# Mutating a minibinder against a Pseudoalteromonas DUF6795 protein

The target is a DUF6795 domain-containing protein from Pseudoalteromonas.

Target sequence: MFGIFKKHTVQLSPEVYGQVQHNGDALAHMTIHRDISYGDVYSDSVTTDEKGRFHFEEKNIESSKPGNMFDNEGIAQAIYVIVDDKKYTLWGTLIGQVEGNDIVAAKLKDLHCDIGREEKIYDFEFKDVPGRYQTIYGVCNLD

Starting minibinder: SEEEREEIREELEDIQEKLDRVDERGSPKAKSILQSMLDELFEANDNGEEVDPNLISEAKGLLRIL

A model of the two together, with the target as the first chain:
């Protein structure tokens, strides 16, 4: 009866595959955290394998926020690791994928990160929305 | 109104105080981006311009995951 008017699946994050190193050496058996802010904070974690590889499943929620009639809140996301009490951001986004970004989604399927790198900022233009960019920061190579 | 501008300024100062405590060694680019957002919000409010509440909400969202 009421399921089609206010409840929609909101994709908070697509599936993510990555590999993390420290100065070229695999960061094995480490916990990788994913925090997502969209009204509330949603968190999960996975563990890297012997080669430093990690995988997050797609994260969706059912939301009664009425879309964006008066609410343009984006999705903020950070994927990070803590080593010796220091946080290293692998992937962070200032404005989430409210409309989806195929270039960004493709990058998330094959992240290559090294916590010995300097953090960088990248801007990816939306394919179908010229002049609109999604900003990503972190220690993954997104070139 | 002056009271609205004062309330907004207090909210921005609270965000600034929390941001100042964030360890920038973990994510200096994110801290820099959030600081730039705050600077723009302070400027708009101080100039009597209307402050977009969605931008305040976005700043809080990023702060929660720093």
């Amino acid at each position: 009866m009421f399921g089609i008017f206010k409840k929609h699946t909101v994709q908070l994050s697509p599936e993510v595959y990555g590999q993390v190193q420290h100065n070229g050496d695999a960061l094995a058996h480490m916990t990788i955290h994913r925090d997502i802010s969209y009204g509330d904070v949603y968190s999960d974690s996975v563990t890297t394998d012997e080669k430093g590889r990690f995988h997050f499943e797609e994260k969706n929620i059912e939301s009664s926020k009425p879309g964006n009639m008066f609410d343009n809140e984006g999705i903020a996301q950070a994927i990070y690791v803590i080593v010796d009490d220091k946080k290293y951001t692998l992937w962070g986004t200032l404005i989430g994928q409210v409309e989806g970004n195929d270039i960004v989604a493709a990058k998330l399927k094959d992240l290559h990160c090294d916590i010995g790198r300097e953090e960088k900022i990248y801007d990816f233009e939306f394919k179908d929305v010229p002049g609109r960019y999604q900003t990503i920061y972190g220690v993954c190579n997104l070139d | 109104s002056e009271e609205e501008r004062e309330e907004i300024r207090e909210e921005l100062e609270d965000i600034q105080e929390k941001l100042d405590r964030v360890d920038e060694r973990g994510s200096p680019k994110a801290k820099s981006i959030l600081q730039s957002m705050l600077d723009e919000l302070f400027e708009a409010n101080d100039n009597g311009e209307e402050v977009d509440p969605n931008l305040i909400s976005e700043a809080k969202g990023l702060l929660r995951i720093l």

Every structure and binding outcome here comes from computation, not from experiment.

Trial 1. The starting design, our first working design, receives I65A and L66M. At the end of binder helix 3, I65 rests against target D35, S37, A76, Q77 and A78, and the backbones of both I65 and L66 hydrogen-bond to target K87. The variant's predicted affinity is lower than that of the working design. It has no reliable docked position, so its contacts cannot be read. Alanine probably leaves much of the isoleucine's patch uncovered, though L66M may share the blame.

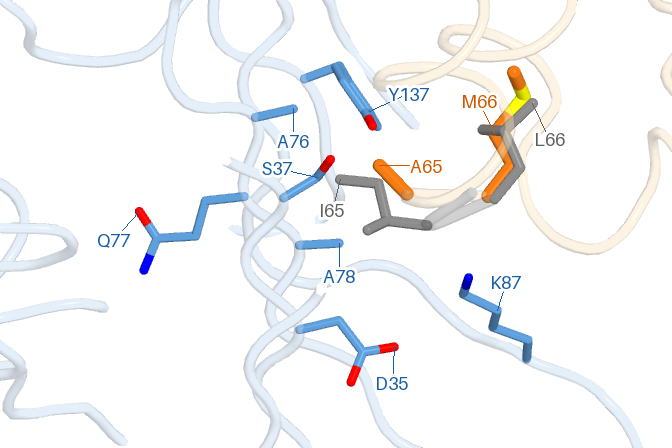
I65A and L66M, overlaid on the earlier design's pose near target D35, S37, A76 and K87, with old side chains gray, new ones orange and target residues blue. Here and below, any dashes link polar atoms that lie close in one sampled model; the description keeps to bonds found in a majority of the models.

Trial 2. The mutations are S27Q, M37V and L66A. Binder S27, in a loop, hydrogen-bonds to target E119, M37 in helix 2 has no consistent partner, and L66 bonds through its backbone to target K87. Predicted binding goes down against the working design. The model cannot place the variant with confidence. Glutamine may be too long to reproduce serine's bond, and valine, branched close to the backbone, suits a helix less well than methionine.

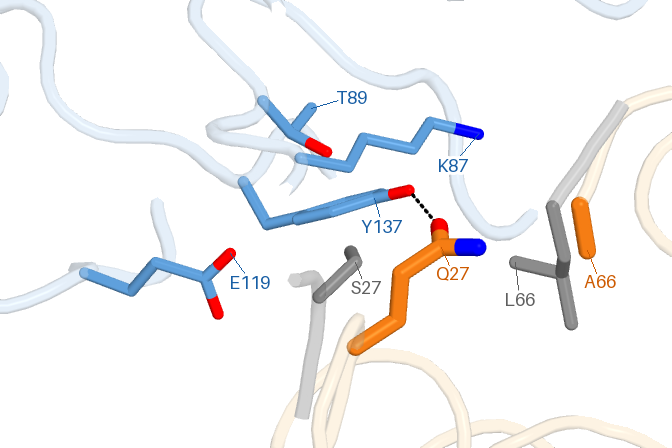
S27Q and L66A, with target K87, T89, E119 and Y137.

Trial 3. I65K and L66Q replace the isoleucine lying across target D35, S37 and A76 to A78, and the leucine whose backbone bonds to target K87. With both in place, predicted binding falls. No dependable complex emerges. Lysine might seem a partner for target D35, but the patch includes two alanines, and covering them with a charged side chain probably costs more than it returns.

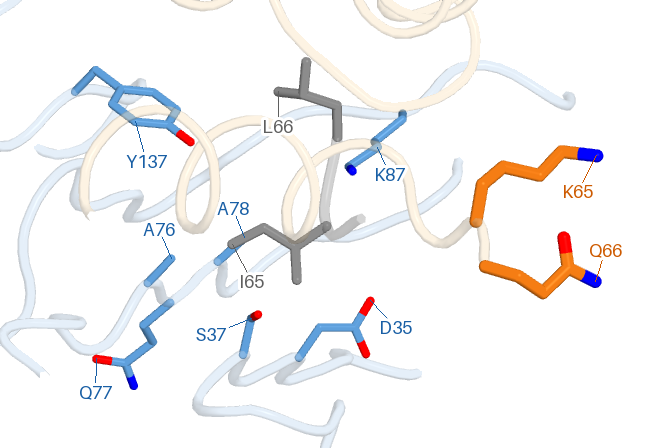
I65K and L66Q, overlaid on the earlier design's pose beside target D35, A76, A78 and K87.

Trial 4. This trial combines A30P, I33V and R64L. In binder helix 2, A30 touches target Y137 and I33 touches target L94 and I121. In helix 3, R64 hydrogen-bonds to target S37, leans on V41 and forms a salt bridge with E73. On this prediction, the mutations would make binding weaker. The variant's placement is uncertain, and each change is suspect: proline can distort a helix, valine shortens a hydrophobic contact, and leucine offers neither of arginine's polar interactions.

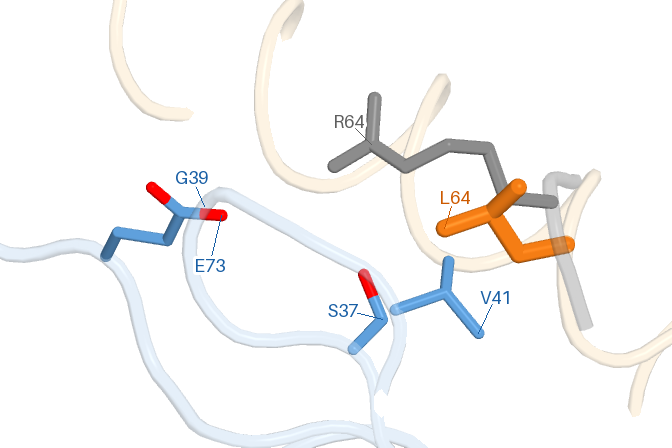
R64L, overlaid on the earlier design's pose among target S37, G39, V41 and E73.

Trial 5. Next come G26D and R64H. Binder G26 is a loop residue that only grazes target K86 to T89 and E119, while R64 engages target S37, V41 and E73. Engineered into the working design, the pair is predicted to loosen binding. The model settles on no clear arrangement. Histidine is shorter than arginine and mostly neutral, so it is unlikely to keep the salt bridge, and aspartate would bring a negative charge near target E119.

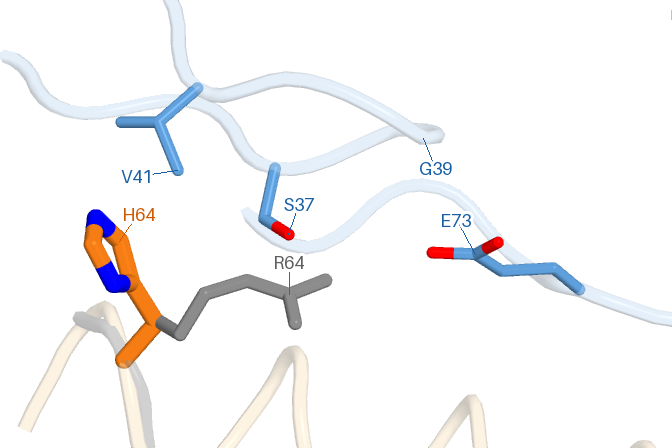
R64H, with target S37, G39, V41 and E73.

Trial 6. The mutations are M37L, G61H and R64V. Binder M37 has no lasting contact, G61 in helix 3 skims target S37 and A76, and R64 makes its bonds to target S37 and E73. With these in place, modelled binding is weaker than for the working design. There is no trustworthy pose to inspect. Valine cannot make arginine's bonds, and a histidine ring may crowd the spot where the helix passes close to the target.

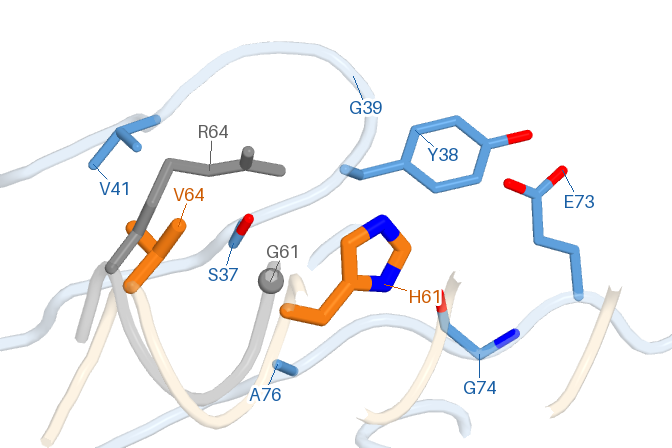
G61H and R64V, with target S37, E73, G74 and A76.

Trial 7. I33P and I65M alter both contacting helices, where binder I33 meets target L94 and I121 and binder I65 covers the patch around target A76. The variant's computed affinity is lower than the working design's, and its docking is unresolved. Proline lacks the backbone hydrogen a helix needs and may well disrupt helix 2. That leaves us unable to judge methionine at position 65 by itself.

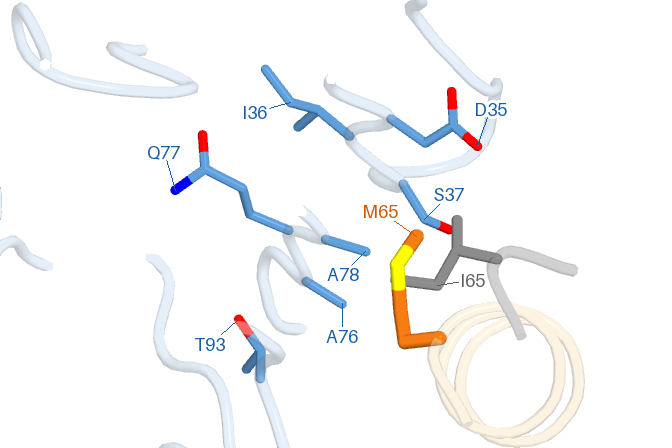
I65M, with target D35, S37, A76, Q77 and A78.

Trial 8. This variant carries S27Q, A30N and L66I. The original residues supply a hydrogen bond to target E119, a contact with target Y137 and a backbone bond to target K87, respectively. Predicted binding is down relative to the working design. No convincing bound structure appears. Glutamine may again spoil the serine's bond, or the larger, polar asparagine may sit badly against the target's tyrosine ring.

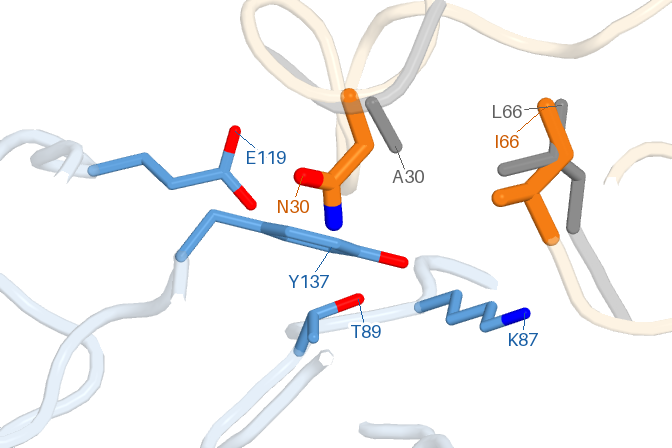
A30N and L66I, overlaid on the earlier design's pose near target K87, T89, E119 and Y137.

Trial 9. G26A, K29H and A30E cluster around the start of binder helix 2. G26 brushes the target near T89, K29 lies along target E119 and I121 with a backbone bond to E119, and A30 touches target Y137. With all three in place, predicted binding drops. The model finds no secure placement. Removing a positive charge and adding a negative one near target E119 is a plausible cause. The working design remains the starting sequence.

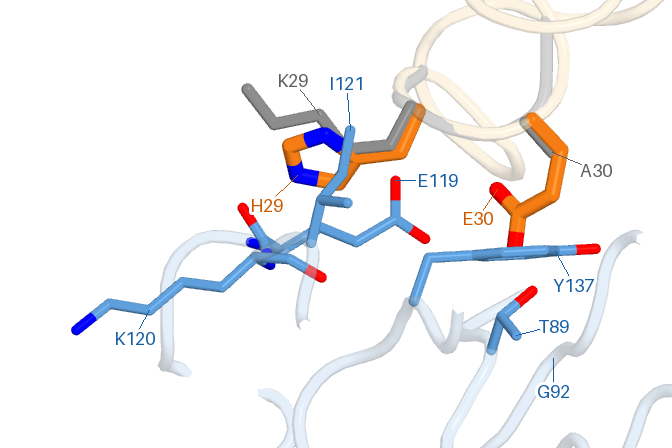
K29H and A30E, overlaid on the earlier design's pose near target E119, K120, I121 and Y137.

Trial 10. S57Y and G61A both lie in binder helix 3, where S57 only just reaches target E73 and G61 skims target S37 and A76. On this prediction, they would make binding much stronger. Y57 now lies against target N72 and E73, while A61 nestles against target G74 and I75 and hydrogen-bonds through its backbone to S37. Elsewhere, binder S27 and I33 gain target Y137 and R64 gains G39, although I33 loses L94 and L66 loses its bond to K87. Alanine probably fills a small gap and steadies the helix, and tyrosine adds contact surface, but their shares cannot be separated. Both are carried into the new working design.

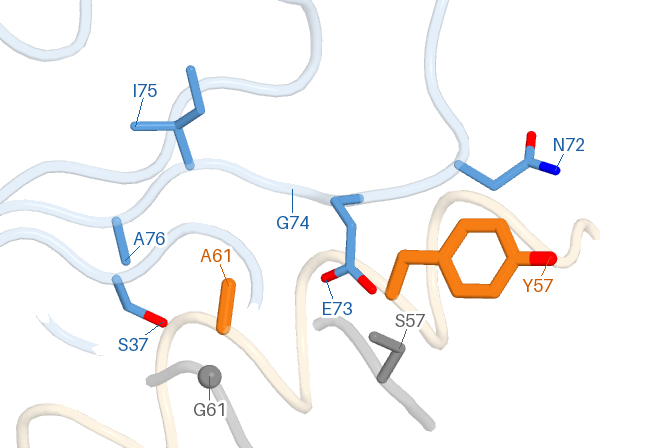
G61A and S57Y, with target S37, N72, E73, G74 and I75.

Trial 11. The mutations are S27N, Y57V and I65E. Binder S27 bonds to target E119 and touches Y137, Y57 lies against target N72 and E73, and I65 covers its usual patch plus target V41. Introduced into the working design, they are predicted to loosen binding greatly. The variant no longer docks reliably. Glutamate at 65 is a likely culprit, since it would put a charge on a partly nonpolar surface and next to the like-charged target D35.

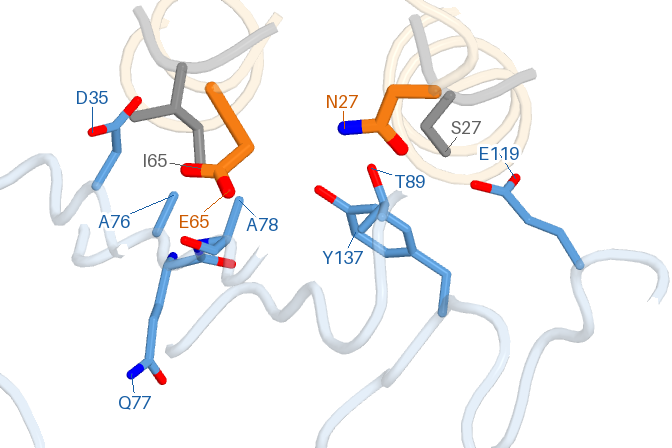
I65E and S27N, overlaid on the earlier design's pose near target D35, A76, A78, E119 and Y137.

Trial 12. K29I and A61N replace the lysine lying along target E119 and I121 and the alanine fitted against target G74 and I75. With them in place, predicted binding is far weaker than for the working design. I29 touches target E119, K120 and I121 but lacks the backbone bond to E119. N61 hydrogen-bonds to target S37 and the backbone of G74, giving up alanine's close fit. Binder N54 gains a bond to target N72, while I33 trades target I121 and Y137 for L94, and M37 loses L94. The larger asparagine may shift the binder, and new hydrogen bonds need not repay lost packing, though K29I could also be responsible.

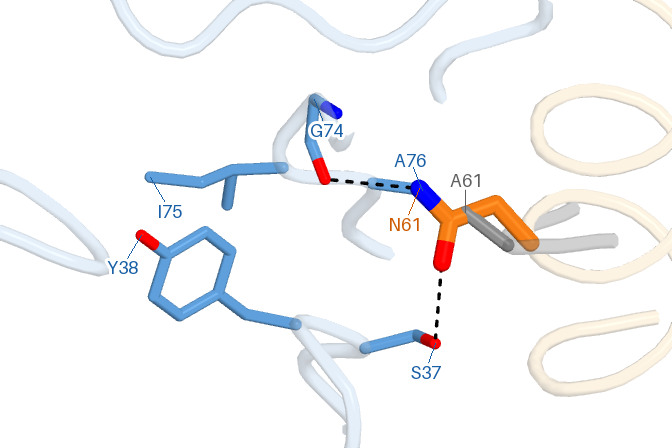
A61N, with target S37, G74, I75 and A76.

Trial 13. K29H and A30Y change neighbors in binder helix 2. K29 contacts target E119 and I121, and A30 contacts target Y137. The variant's modelled affinity is much lower than that of the working design. H29 still touches target E119 but loses the backbone bond and I121, while Y30 reaches target L94 as well as Y137. Binder S27 and L62 both lose target Y137, and I65 loses its bond to K87. A bulky ring at 30 may wedge other residues away from the target's tyrosine.

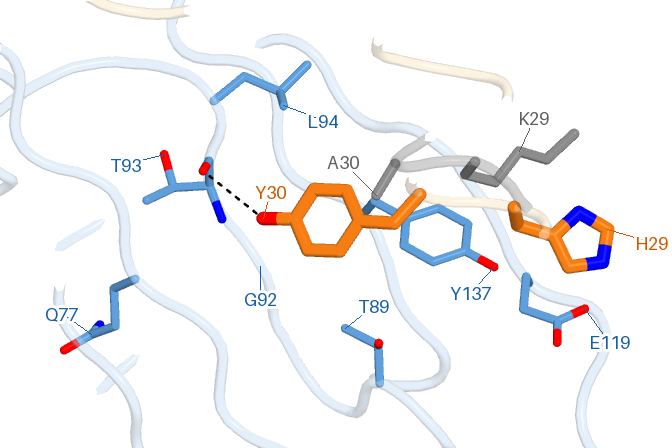
K29H and A30Y, with target L94, E119 and Y137.

Trial 14. Y57V and L62M are both in binder helix 3, where Y57 touches target N72 and E73 and L62 touches target L94 and Y137. Predicted binding goes down against the working design. V57 and M62 keep the same partners, although binder S27 loses target Y137 and I65 loses its bond to K87. The local contacts do not explain the decline. Valine's poor fit to helices or methionine's flexibility might contribute.

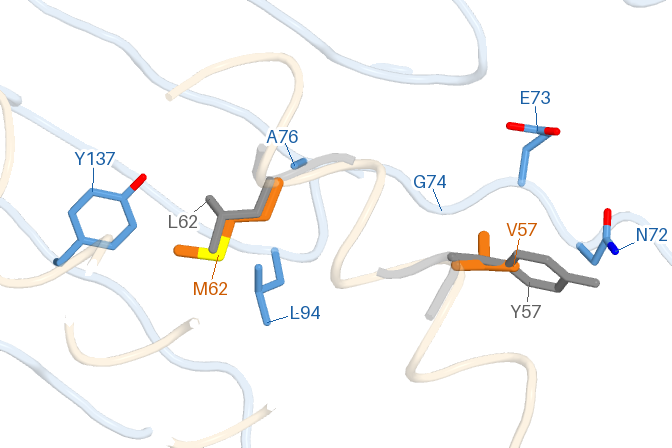
Y57V and L62M, with target N72, E73, L94 and Y137.

Trial 15. This trial combines A30G, I33Y and Y57G. Binder A30 touches target Y137, I33 touches target I121, T135 and Y137, and Y57 touches target N72 and E73. With these in place, predicted binding rises sharply. Y33 keeps the isoleucine's partners and adds target L94, while both glycines make only glancing contact. Binder G26 gains a backbone bond to target T89 and P53 meets target N72, whereas S27 loses Y137 and I65 loses V41. The ring at 33 probably covers this largely hydrophobic surface better, and the glycines may let the helices settle closer, but no mutation can be credited alone. Tyrosine at 57 is evidently dispensable in this setting. All three join the working design.

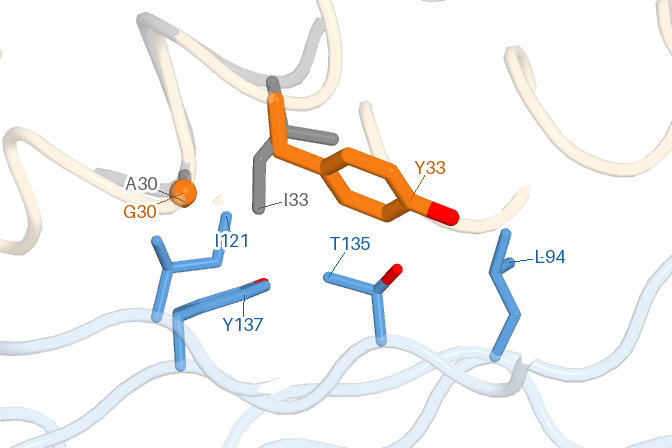
I33Y and A30G, with target L94, I121, T135 and Y137.

Trial 16. The mutations are P53L, R64Q and I65V. Binder P53 touches target N72. R64 hydrogen-bonds to target S37 and the backbone of G39, leans on V41 and pairs with E73, and I65 covers target D35, S37 and A76 to A78. On this prediction, binding would be about the same. L53 hardly reaches target N72, and Q64 keeps S37 and V41 but loses G39 and the salt bridge. V65 covers nearly the same patch, exchanging target Q77 for I36. Binder L62 gains target L94 and L66 gains Y137, while Y33 loses both. These conservative replacements at 64 and 65 seem to preserve enough, so the salt bridge is not essential here. The mutations are not carried forward.

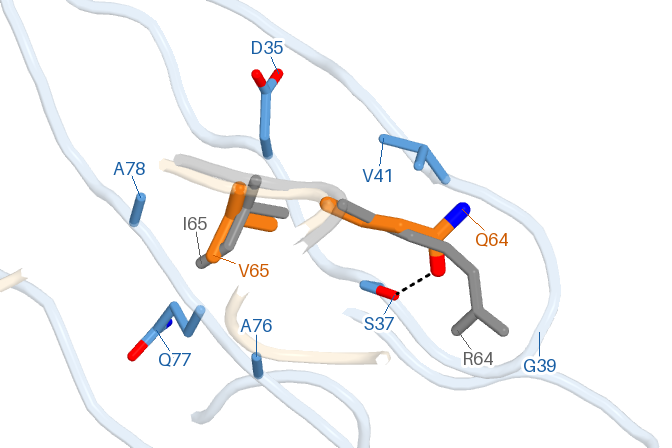
I65V and R64Q, with target D35, S37, V41, A76 and A78.

The best design is the one from trial 15, which differs from the start by A30G, I33Y, S57G and G61A. It is predicted to bind far better, with a confidently modelled interface.

Final sequence: SEEEREEIREELEDIQEKLDRVDERGSPKGKSYLQSMLDELFEANDNGEEVDPNLIGEAKALLRIL

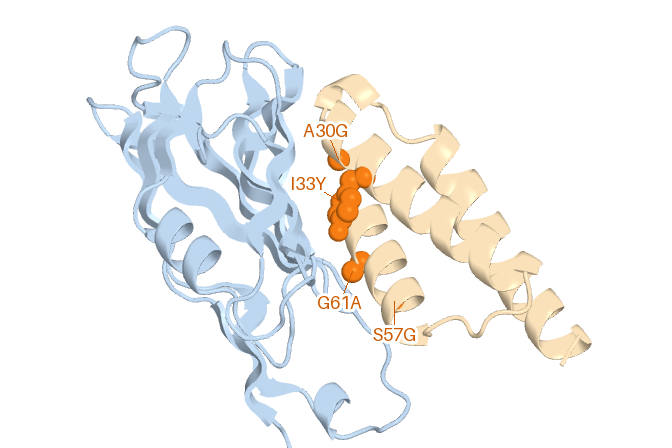
The whole final complex, with the target pale blue, the binder pale orange and the side chains that differ from the start shown as orange spheres.

The predictions favor a binder that holds the target's strand surface with two helices, although every position was tested only alongside other mutations. On helix 2, they favor tyrosine at 33, spread over target L94, I121, T135 and Y137, with a very small residue at 30. Nearby, binder G26, S27 and K29 supply hydrogen bonds to target T89 and E119, and M37 touches target L94.

On helix 3, they favor alanine at 61 against target G74 and I75, and leucine at 62 against target A76 and Y137. Position 64 suits a long polar side chain that bonds to target S37, either arginine or, in one combination, glutamine. Position 65 suits a branched hydrophobic residue, isoleucine or valine, over target A76 and A78. Position 57 needs no large side chain.

The predictions weigh against proline at 30 or 33, anything larger than alanine at 30 or 61, replacing S27 or K29, a charge or a mere methyl group at 65, and leucine, valine or histidine at 64.